# Editing a nanobody against HMG-CoA reductase

The starting design is a 118-residue nanobody set against strands and loops of hydroxymethylglutaryl-CoA reductase from a Nitrospirota bacterium.

Target: MKNIEAGFEFVLENSLAHATITRINKIELDSIEIPLSQIELRGESGSIKAESLNEEIPMPLDKGKAVNIVLSIAQLTGGEHSIKVSVATKEFGELNFQIKDTV

Starting binder: QVQLQESGGGLVQAGGSLRLSCAASGTISSFLLMGWYRQAPGKERELVAGITNAGNIYYADSVKSRFTISRDNAKNTVYLQMNSLKPEDTAVYYCAATTSSTMRADYWGQGTQVTVSS

Predicted starting complex, target first:
Amino acid sequence: MKNIEAGFEFVLENSLAHATITRINKIELDSIEIPLSQIELRGESGSIKAESLNEEIPMPLDKGKAVNIVLSIAQLTGGEHSIKVSVATKEFGELNFQIKDTV
Amino acid sequence: QVQLQESGGGLVQAGGSLRLSCAASGTISSFLLMGWYRQAPGKERELVAGITNAGNIYYADSVKSRFTISRDNAKNTVYLQMNSLKPEDTAVYYCAATTSSTMRADYWGQGTQVTVSS
């Protein structure tokens, strides 16, 4: 995870099986929910706003690939941060996970 | 700190059935997915079936309707019922767990051989 000019970004890497992200259910950064309007997904095939995701306009995340999640927020202070992510996928249904990393 | 142990593999004729078991020891305080991978000789390891922390079940297309994954929470055990087995199901089957902090399997069993003869 790292600060960027547009805000803050972290990476989702997929080593499970082909996945198709159809919705961002929730992202919490240090227990603070990030509005969907401030979330963008950047993949190999391009970028999509989280609020624009649906079954017809998904973000593919093939096995062995990654997607960057960009949060339009103020840059974070140095140190460890915790991100909870809930996504909907076609293949796995709802996936809920947590990322802890340092800036 | 998590140990996974598979059992139930073996040799079976095509059309037959096997049931794999995976006993987990240690504490899995959170996981993204727990399930089964397989690897045939010369092929990449593939996720065959899994149960997510939200309770959803995944099956690879190649095994859908023939394989059934289940979990016994009291025994900390995951099962794979494999029916209508085909020679192409021949592989080493691994129990694995993916922690909620990653989208990769972090914990692996030793593997159990399944051989389906024609």
């Amino acid at each position: 995870m790292k600060n960027i000019e547009a805000g803050f970004e972290f990476v989702l890497e997929n080593s499970l099986a082909h996945a198709t992200i159809t919705r961002i259910n929730k992202i919490e950064l240090d227990s603070i929910e990030i509005p969907l309007s401030q979330i963008e997904l950047r993949g190999e095939s391009g970028s999509i706003k989280a609020e624009s995701l649906n079954e017809e306009i998904p973000m593919p995340l093939d096995k062995g690939k990654a997607v960057n999640i960009v949060l339009s927020i103020a840059q974070l202070t140095g140190g460890e941060h915790s991100i909870k992510v809930s996504v909907a996928t076609k293949e796995f249904g709802e996936l809920n996970f947590q990322i802890k990393d340092t800036v | 700190q998590v140990q996974l142990q598979e059992s139930g593999g073996g040799l079976v004729q095509a059309g037959g059935s096997l049931r794999l078991s995976c006993a987990a020891s240690g504490t899995i305080s959170s996981f993204l997915l727990m399930g089964w991978y397989r690897q045939a000789p010369g092929k990449e390891r593939e996720l065959v079936a899994g149960i997510t922390n939200a309770g959803n079940i995944y099956y690879a297309d190649s095994v859908k309707s023939r394989f059934t994954i289940s979990r016994d929470n009291a025994k900390n055990t995951v099962y794979l019922q494999m029916n209508s087995l085909k020679p192409e199901d021949t592989a080493v089957y691994y129990c694995a767990a993916t922690t909620s902090s990653t989208m990769r399997a972090d914990y692996w069993g030793q593997g159990t051989q399944v051989t389906v003869s024609s």

Numbering is sequential along each chain, without an antibody scheme. The binder's CDR1 and CDR2 loops cover the target from Glu91 to Phe97, while CDR3 meets target residues Glu13 to Leu16, Phe97 and Gln98. In the binder's framework, Leu47 rests against target Leu16 and Phe92, and Arg45 makes a backbone hydrogen bond to target Lys63.

All structures and outcomes here are computed predictions, untested by experiment.

## p.Thr52Lys

Does p.Thr52Lys damage the interface? Yes, predicted binding suffers greatly. Binder Thr52 sits against target Leu95, whereas the mutant cannot be placed reliably. A long, charged side chain probably fits poorly beside that leucine.

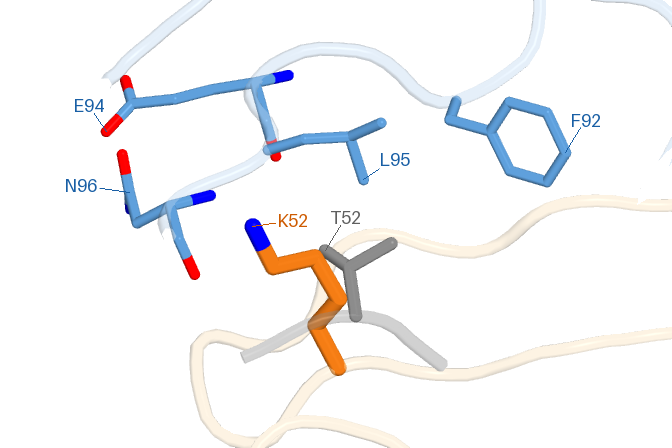
p.Thr52Lys laid onto the earlier pose, with the old side chain gray, the new orange, and target Phe92, Glu94, Leu95 and Asn96 blue. Dashes in these pictures mark polar contacts in a single prediction; the text counts only contacts that most of the models share.

## p.Ala54Gly

Does p.Ala54Gly improve affinity? No, predicted affinity is about steady. Binder Ala54 leans on target Glu94. Glycine only grazes target Glu94 and Asn96, while binder Asn53 gains contact with the latter. The methyl group seems dispensable, but the starting design remains the running best.

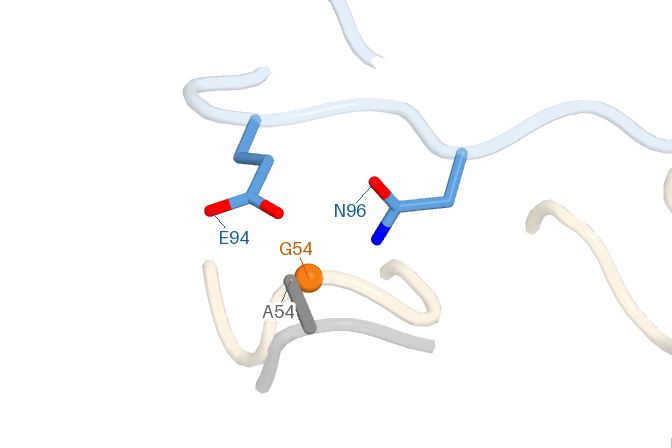
p.Ala54Gly beside target Glu94 and Asn96.

## p.Asn53Asp

Would p.Asn53Asp help or hurt the interaction? It is predicted to hurt badly. Binder Asn53 hydrogen-bonds to the backbone of target Asn96, and the mutant has no dependable pose. Aspartate keeps the shape but adds charge and loses the amide donor, which that bond may need.

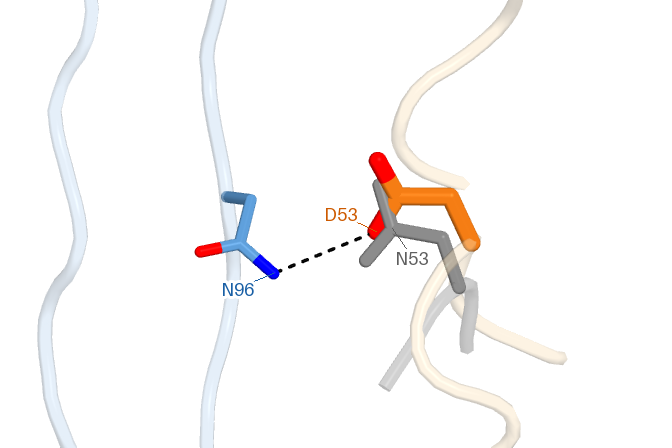
p.Asn53Asp beside target Asn96.

## p.Leu32Phe

Does p.Leu32Phe raise binding? It doesn't; it sharply lowers predicted binding. Binder Leu32 nestles against target Leu95 and Phe97, but with phenylalanine the docking becomes uncertain. Though hydrophobic, the rigid ring may be too bulky.

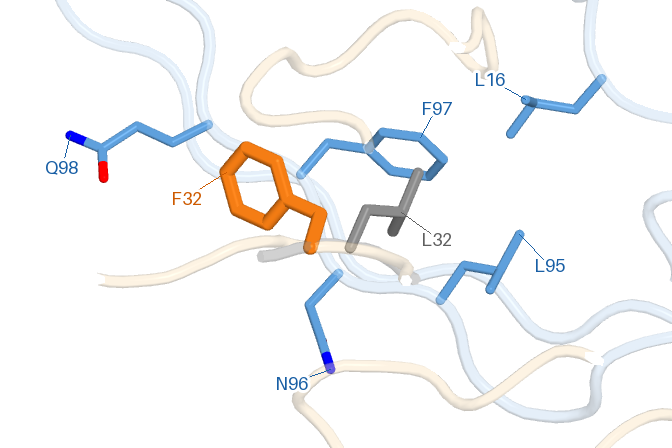
p.Leu32Phe near target Leu16, Leu95 and Phe97.

## p.Thr98His and p.Met103Leu

Up, down or flat: where do p.Thr98His and p.Met103Leu send binding? Down, in the model. Binder residue 98 still touches target Leu16, and binder residue 103 still meets target Glu13 and Asn14 and hydrogen-bonds to Ser15. Such similar contacts do not explain the drop, and neither edit can be singled out.

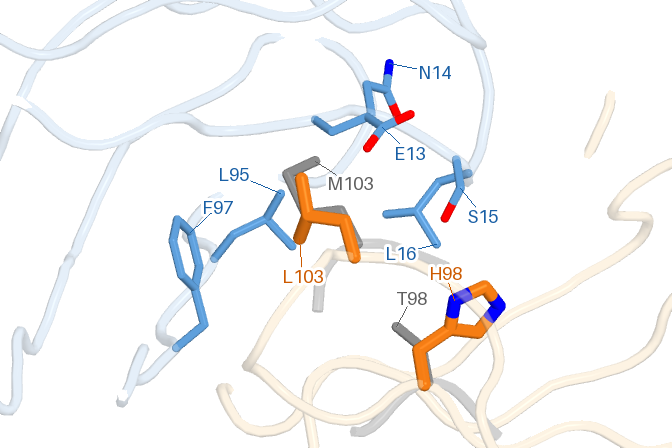
p.Thr98His and p.Met103Leu near target Glu13, Asn14, Ser15 and Leu16.

## p.Asn56Glu

Is p.Asn56Glu harmful to the interface? Yes, binding is expected to suffer severely. Binder Asn56 lies against target Gly93, and the mutant finds no convincing placement. Glycine leaves the target's backbone exposed, where a longer, negative side chain may be unwelcome.

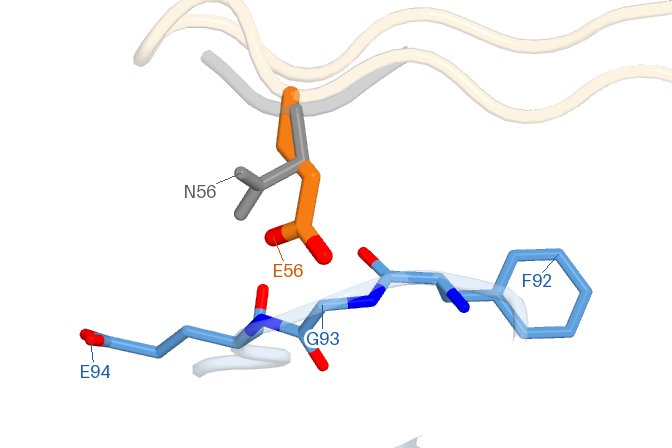
p.Asn56Glu laid onto the earlier pose, near target Phe92, Gly93 and Glu94.

## p.Met34Val

Can you tell whether p.Met34Val improves affinity? Yes, predicted affinity improves, and this mutant becomes the running best. Neither side chain at this CDR1 position consistently touches the target, but binder Leu32 gains contact with target Asn96. The compact, branched valine may act indirectly by adjusting the loop.

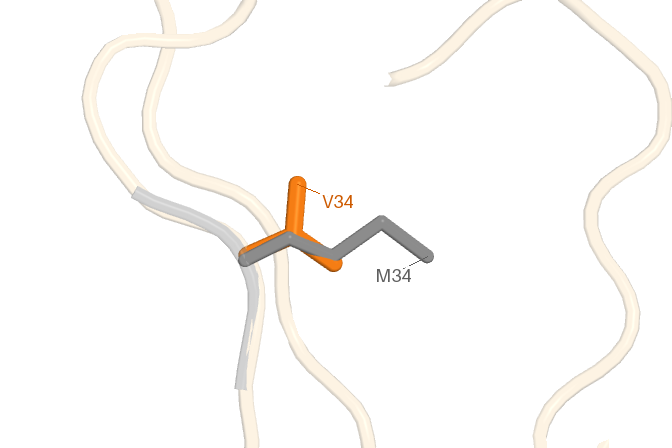
p.Met34Val, with no target residue close enough to draw.

## p.Leu32Phe on the Val34 background

Would p.Leu32Phe help or hurt now? The model says it hurts greatly. Leucine touches target Leu95, Asn96 and Phe97, while phenylalanine again leaves the pose unresolved. Binder Val34 apparently makes no room for the ring.

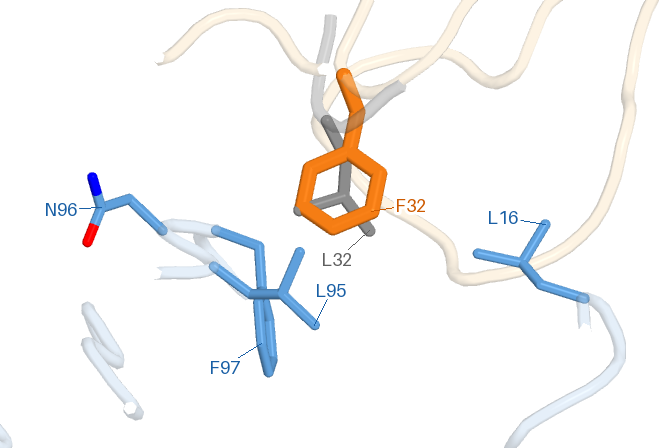
p.Leu32Phe near target Leu16, Leu95, Asn96 and Phe97.

## p.Ala54Gly and p.Ser100Pro

Do p.Ala54Gly and p.Ser100Pro raise binding? They are predicted to, and both enter the running best. Binder Pro100 keeps serine's backbone hydrogen bond with target Gln98 and adds contact with target Phe97 and Gln98. Binder Gly54 again loosens contact with target Glu94. Since glycine alone was neutral earlier, proline is the likelier contributor, perhaps by stiffening CDR3.

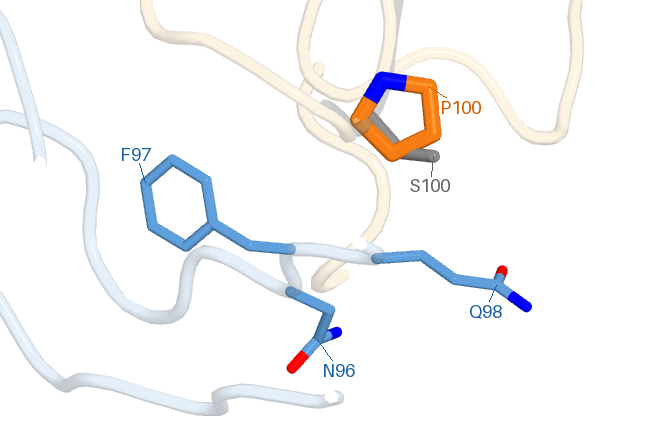
p.Ser100Pro beside target Asn96, Phe97 and Gln98.

## p.Thr98Asp

Does binding go up, down or stay flat with p.Thr98Asp? Down, by prediction. Aspartate still touches target Leu16, but binder Leu32, Leu47 and Pro100 lose contact with target Asn96, Leu16 and Phe97, respectively. Binder Met103 gains target Phe92 and Leu95, yet a charge beside leucine plausibly costs more.

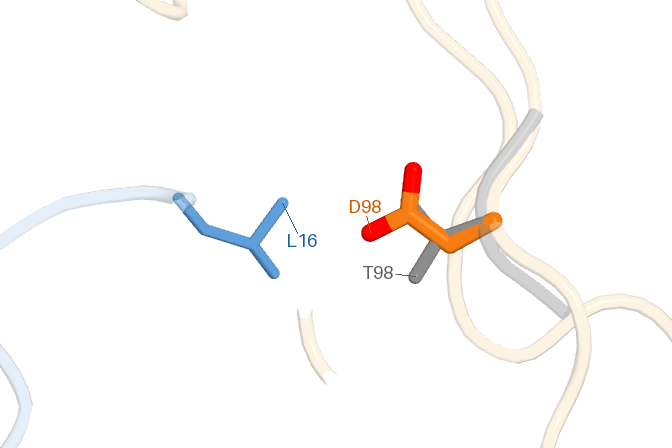
p.Thr98Asp beside target Leu16.

## p.Ser101Arg and p.Met103Ile

Do p.Ser101Arg and p.Met103Ile damage the interface? Yes, modelled binding suffers heavily. Binder Met103 has backbone hydrogen bonds with target Glu13 and Ser15 and touches Asn14, Leu16 and Phe97; isoleucine retains only the Phe97 contact. Binder Arg101, like serine, merely brushes the target. Isoleucine's branching near the backbone may disrupt the pairing, though neither edit is tested alone.

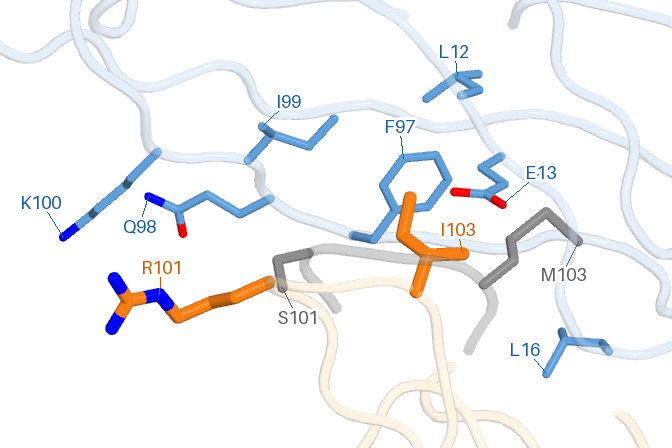
p.Ser101Arg and p.Met103Ile near target Glu13, Leu16, Phe97 and Gln98.

## p.Thr98Tyr

Does affinity improve with p.Thr98Tyr? No, predicted affinity drops steeply. Tyrosine keeps contact with target Leu16 and adds a hydrogen bond to the backbone of target Ser15. However, among other shifts, binder Met103 loses target Leu16 and binder Arg104 loses target Ser15. The large ring may displace its neighbours.

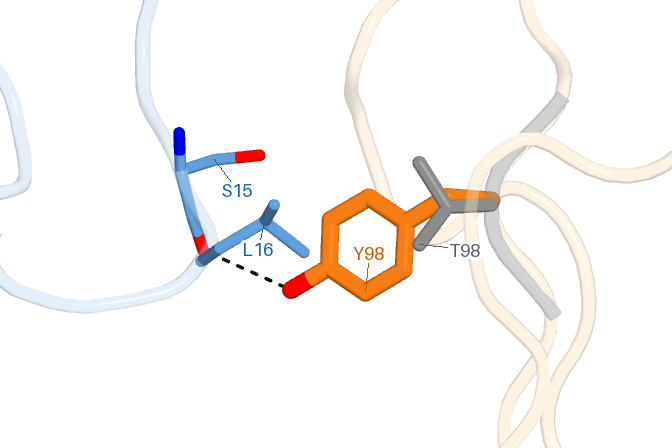
p.Thr98Tyr beside target Ser15 and Leu16.

## p.Leu33Tyr

Would p.Leu33Tyr help or hurt? It hurts the computed interaction badly. Binder Leu33 rests against target Phe92, and the mutant has no trustworthy pose. A larger ring with a polar tip probably suits this hydrophobic spot poorly.

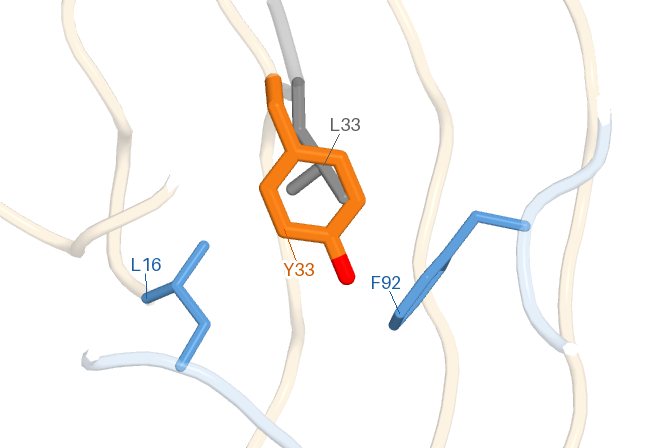
p.Leu33Tyr near target Leu16 and Phe92.

## p.Leu33Thr and p.Arg104Tyr

Do p.Leu33Thr and p.Arg104Tyr raise binding? They don't; predicted binding falls far. In the running best, Leu33 meets target Phe92 and Arg104 meets target Ser15, but the mutant's placement is uncertain. Threonine may offer too little hydrophobic surface, although either edit could be responsible.

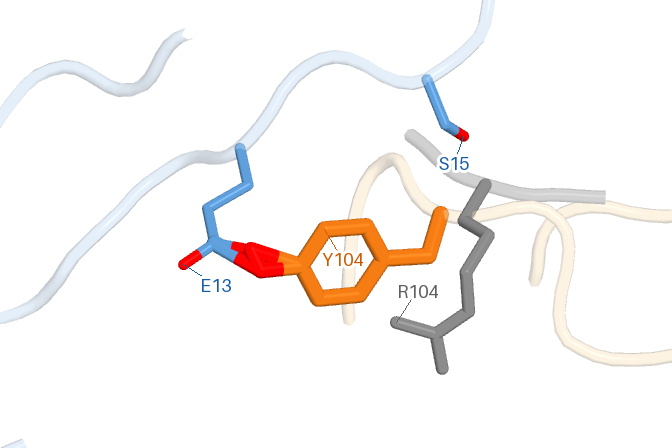
p.Arg104Tyr near target Glu13 and Ser15.

## p.Leu32Phe and p.Ser101Ala

Up, down or flat: how do p.Leu32Phe and p.Ser101Ala affect binding? Far down, in the model, with no settled pose. Binder Leu32 spans target Leu95 to Phe97, whereas binder Ser101 only skims target Gln98 and Ile99. Phenylalanine's earlier results suggest it is enough to explain the loss.

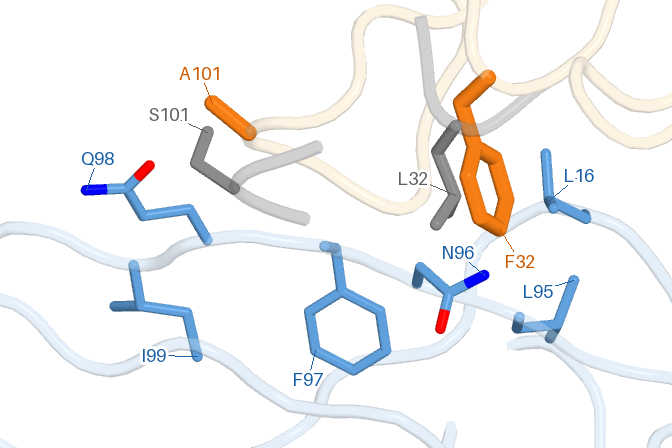
p.Leu32Phe and p.Ser101Ala near target Leu95, Phe97, Gln98 and Ile99.

## p.Thr99Pro

Does p.Thr99Pro damage the interface? No, it is predicted to benefit binding, and it joins the running best. Neither threonine nor proline holds a lasting target contact here. Binder Met103 gains target Leu61, while binder Pro100 loses target Phe97. That exchange hardly explains the gain, but consecutive prolines may hold CDR3 in a favorable shape.

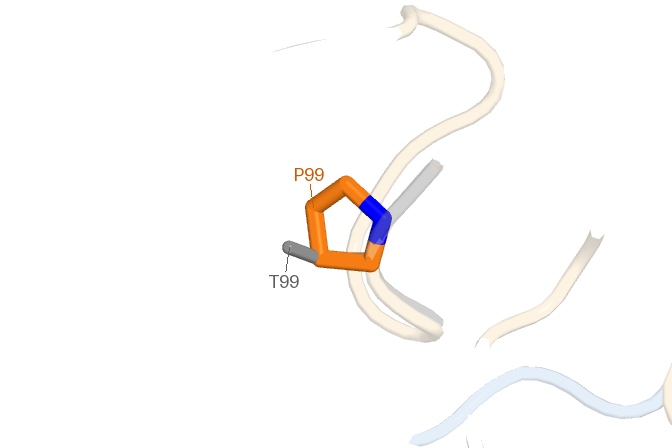
p.Thr99Pro, with no target residue close enough to draw.

## p.Tyr58Met

Does p.Tyr58Met improve affinity? No, computed affinity drops sharply. Binder Tyr58 covers target Glu91 and Phe92, while methionine reaches only Phe92. Binder Leu33 shifts from target Phe92 to Leu16, and binder Leu47 and Met103 lose target Leu16 and Leu61, respectively. The broad ring may brace this side of the interface.

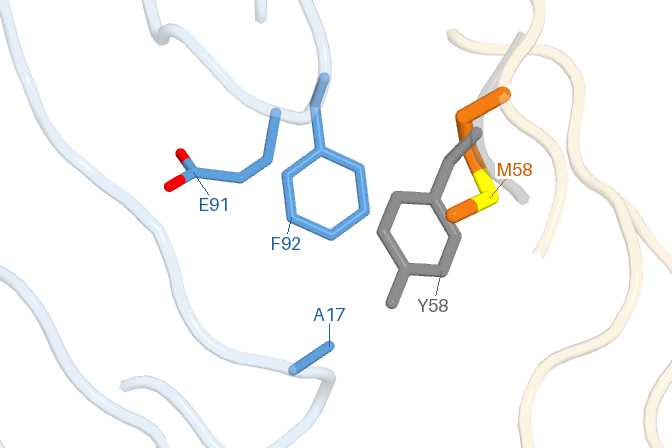
p.Tyr58Met near target Ala17, Glu91 and Phe92.

## p.Met34Val, p.Ala54Gly, p.Thr99Pro and p.Ser100Pro together

The best design overall carries these four edits. It is predicted to bind far better than the starting design, with a confidently modelled interface.

Final binder: QVQLQESGGGLVQAGGSLRLSCAASGTISSFLLVGWYRQAPGKERELVAGITNGGNIYYADSVKSRFTISRDNAKNTVYLQMNSLKPEDTAVYYCAATPPSTMRADYWGQGTQVTVSS

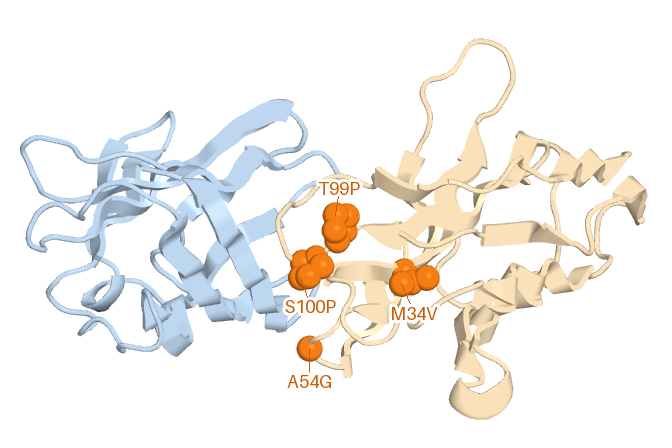
The whole final complex, with the target pale blue, the binder pale orange and the side chains that differ from the start as orange spheres.

## What this target wants

The predictions favor moderately sized hydrophobic side chains over the target's Leu16, Phe92, Leu95 and Phe97. Binder Leu32, Leu33, Leu47 and Met103 supply them, flanked by the ring of binder Tyr58. The case for methionine is less certain, since it is replaced only in paired edits.

In CDR2, they favor short, neutral, polar side chains: binder Thr52 and Asn56 hydrogen-bond to the backbone of target Glu94, and binder Asn53 to that of target Asn96. In CDR3, they favor a small, uncharged Thr98 and prolines at 99 and 100, with the backbones of binder residues 100 and 103 paired to target Gln98 and Ser15. Binder Val34 and Pro99 suggest that gains can also come without direct contact.

On the binder, the predictions argue against charge at 52, 53, 56 or 98, aromatic rings at 32, 33 or 98, and giving up the ring at 58.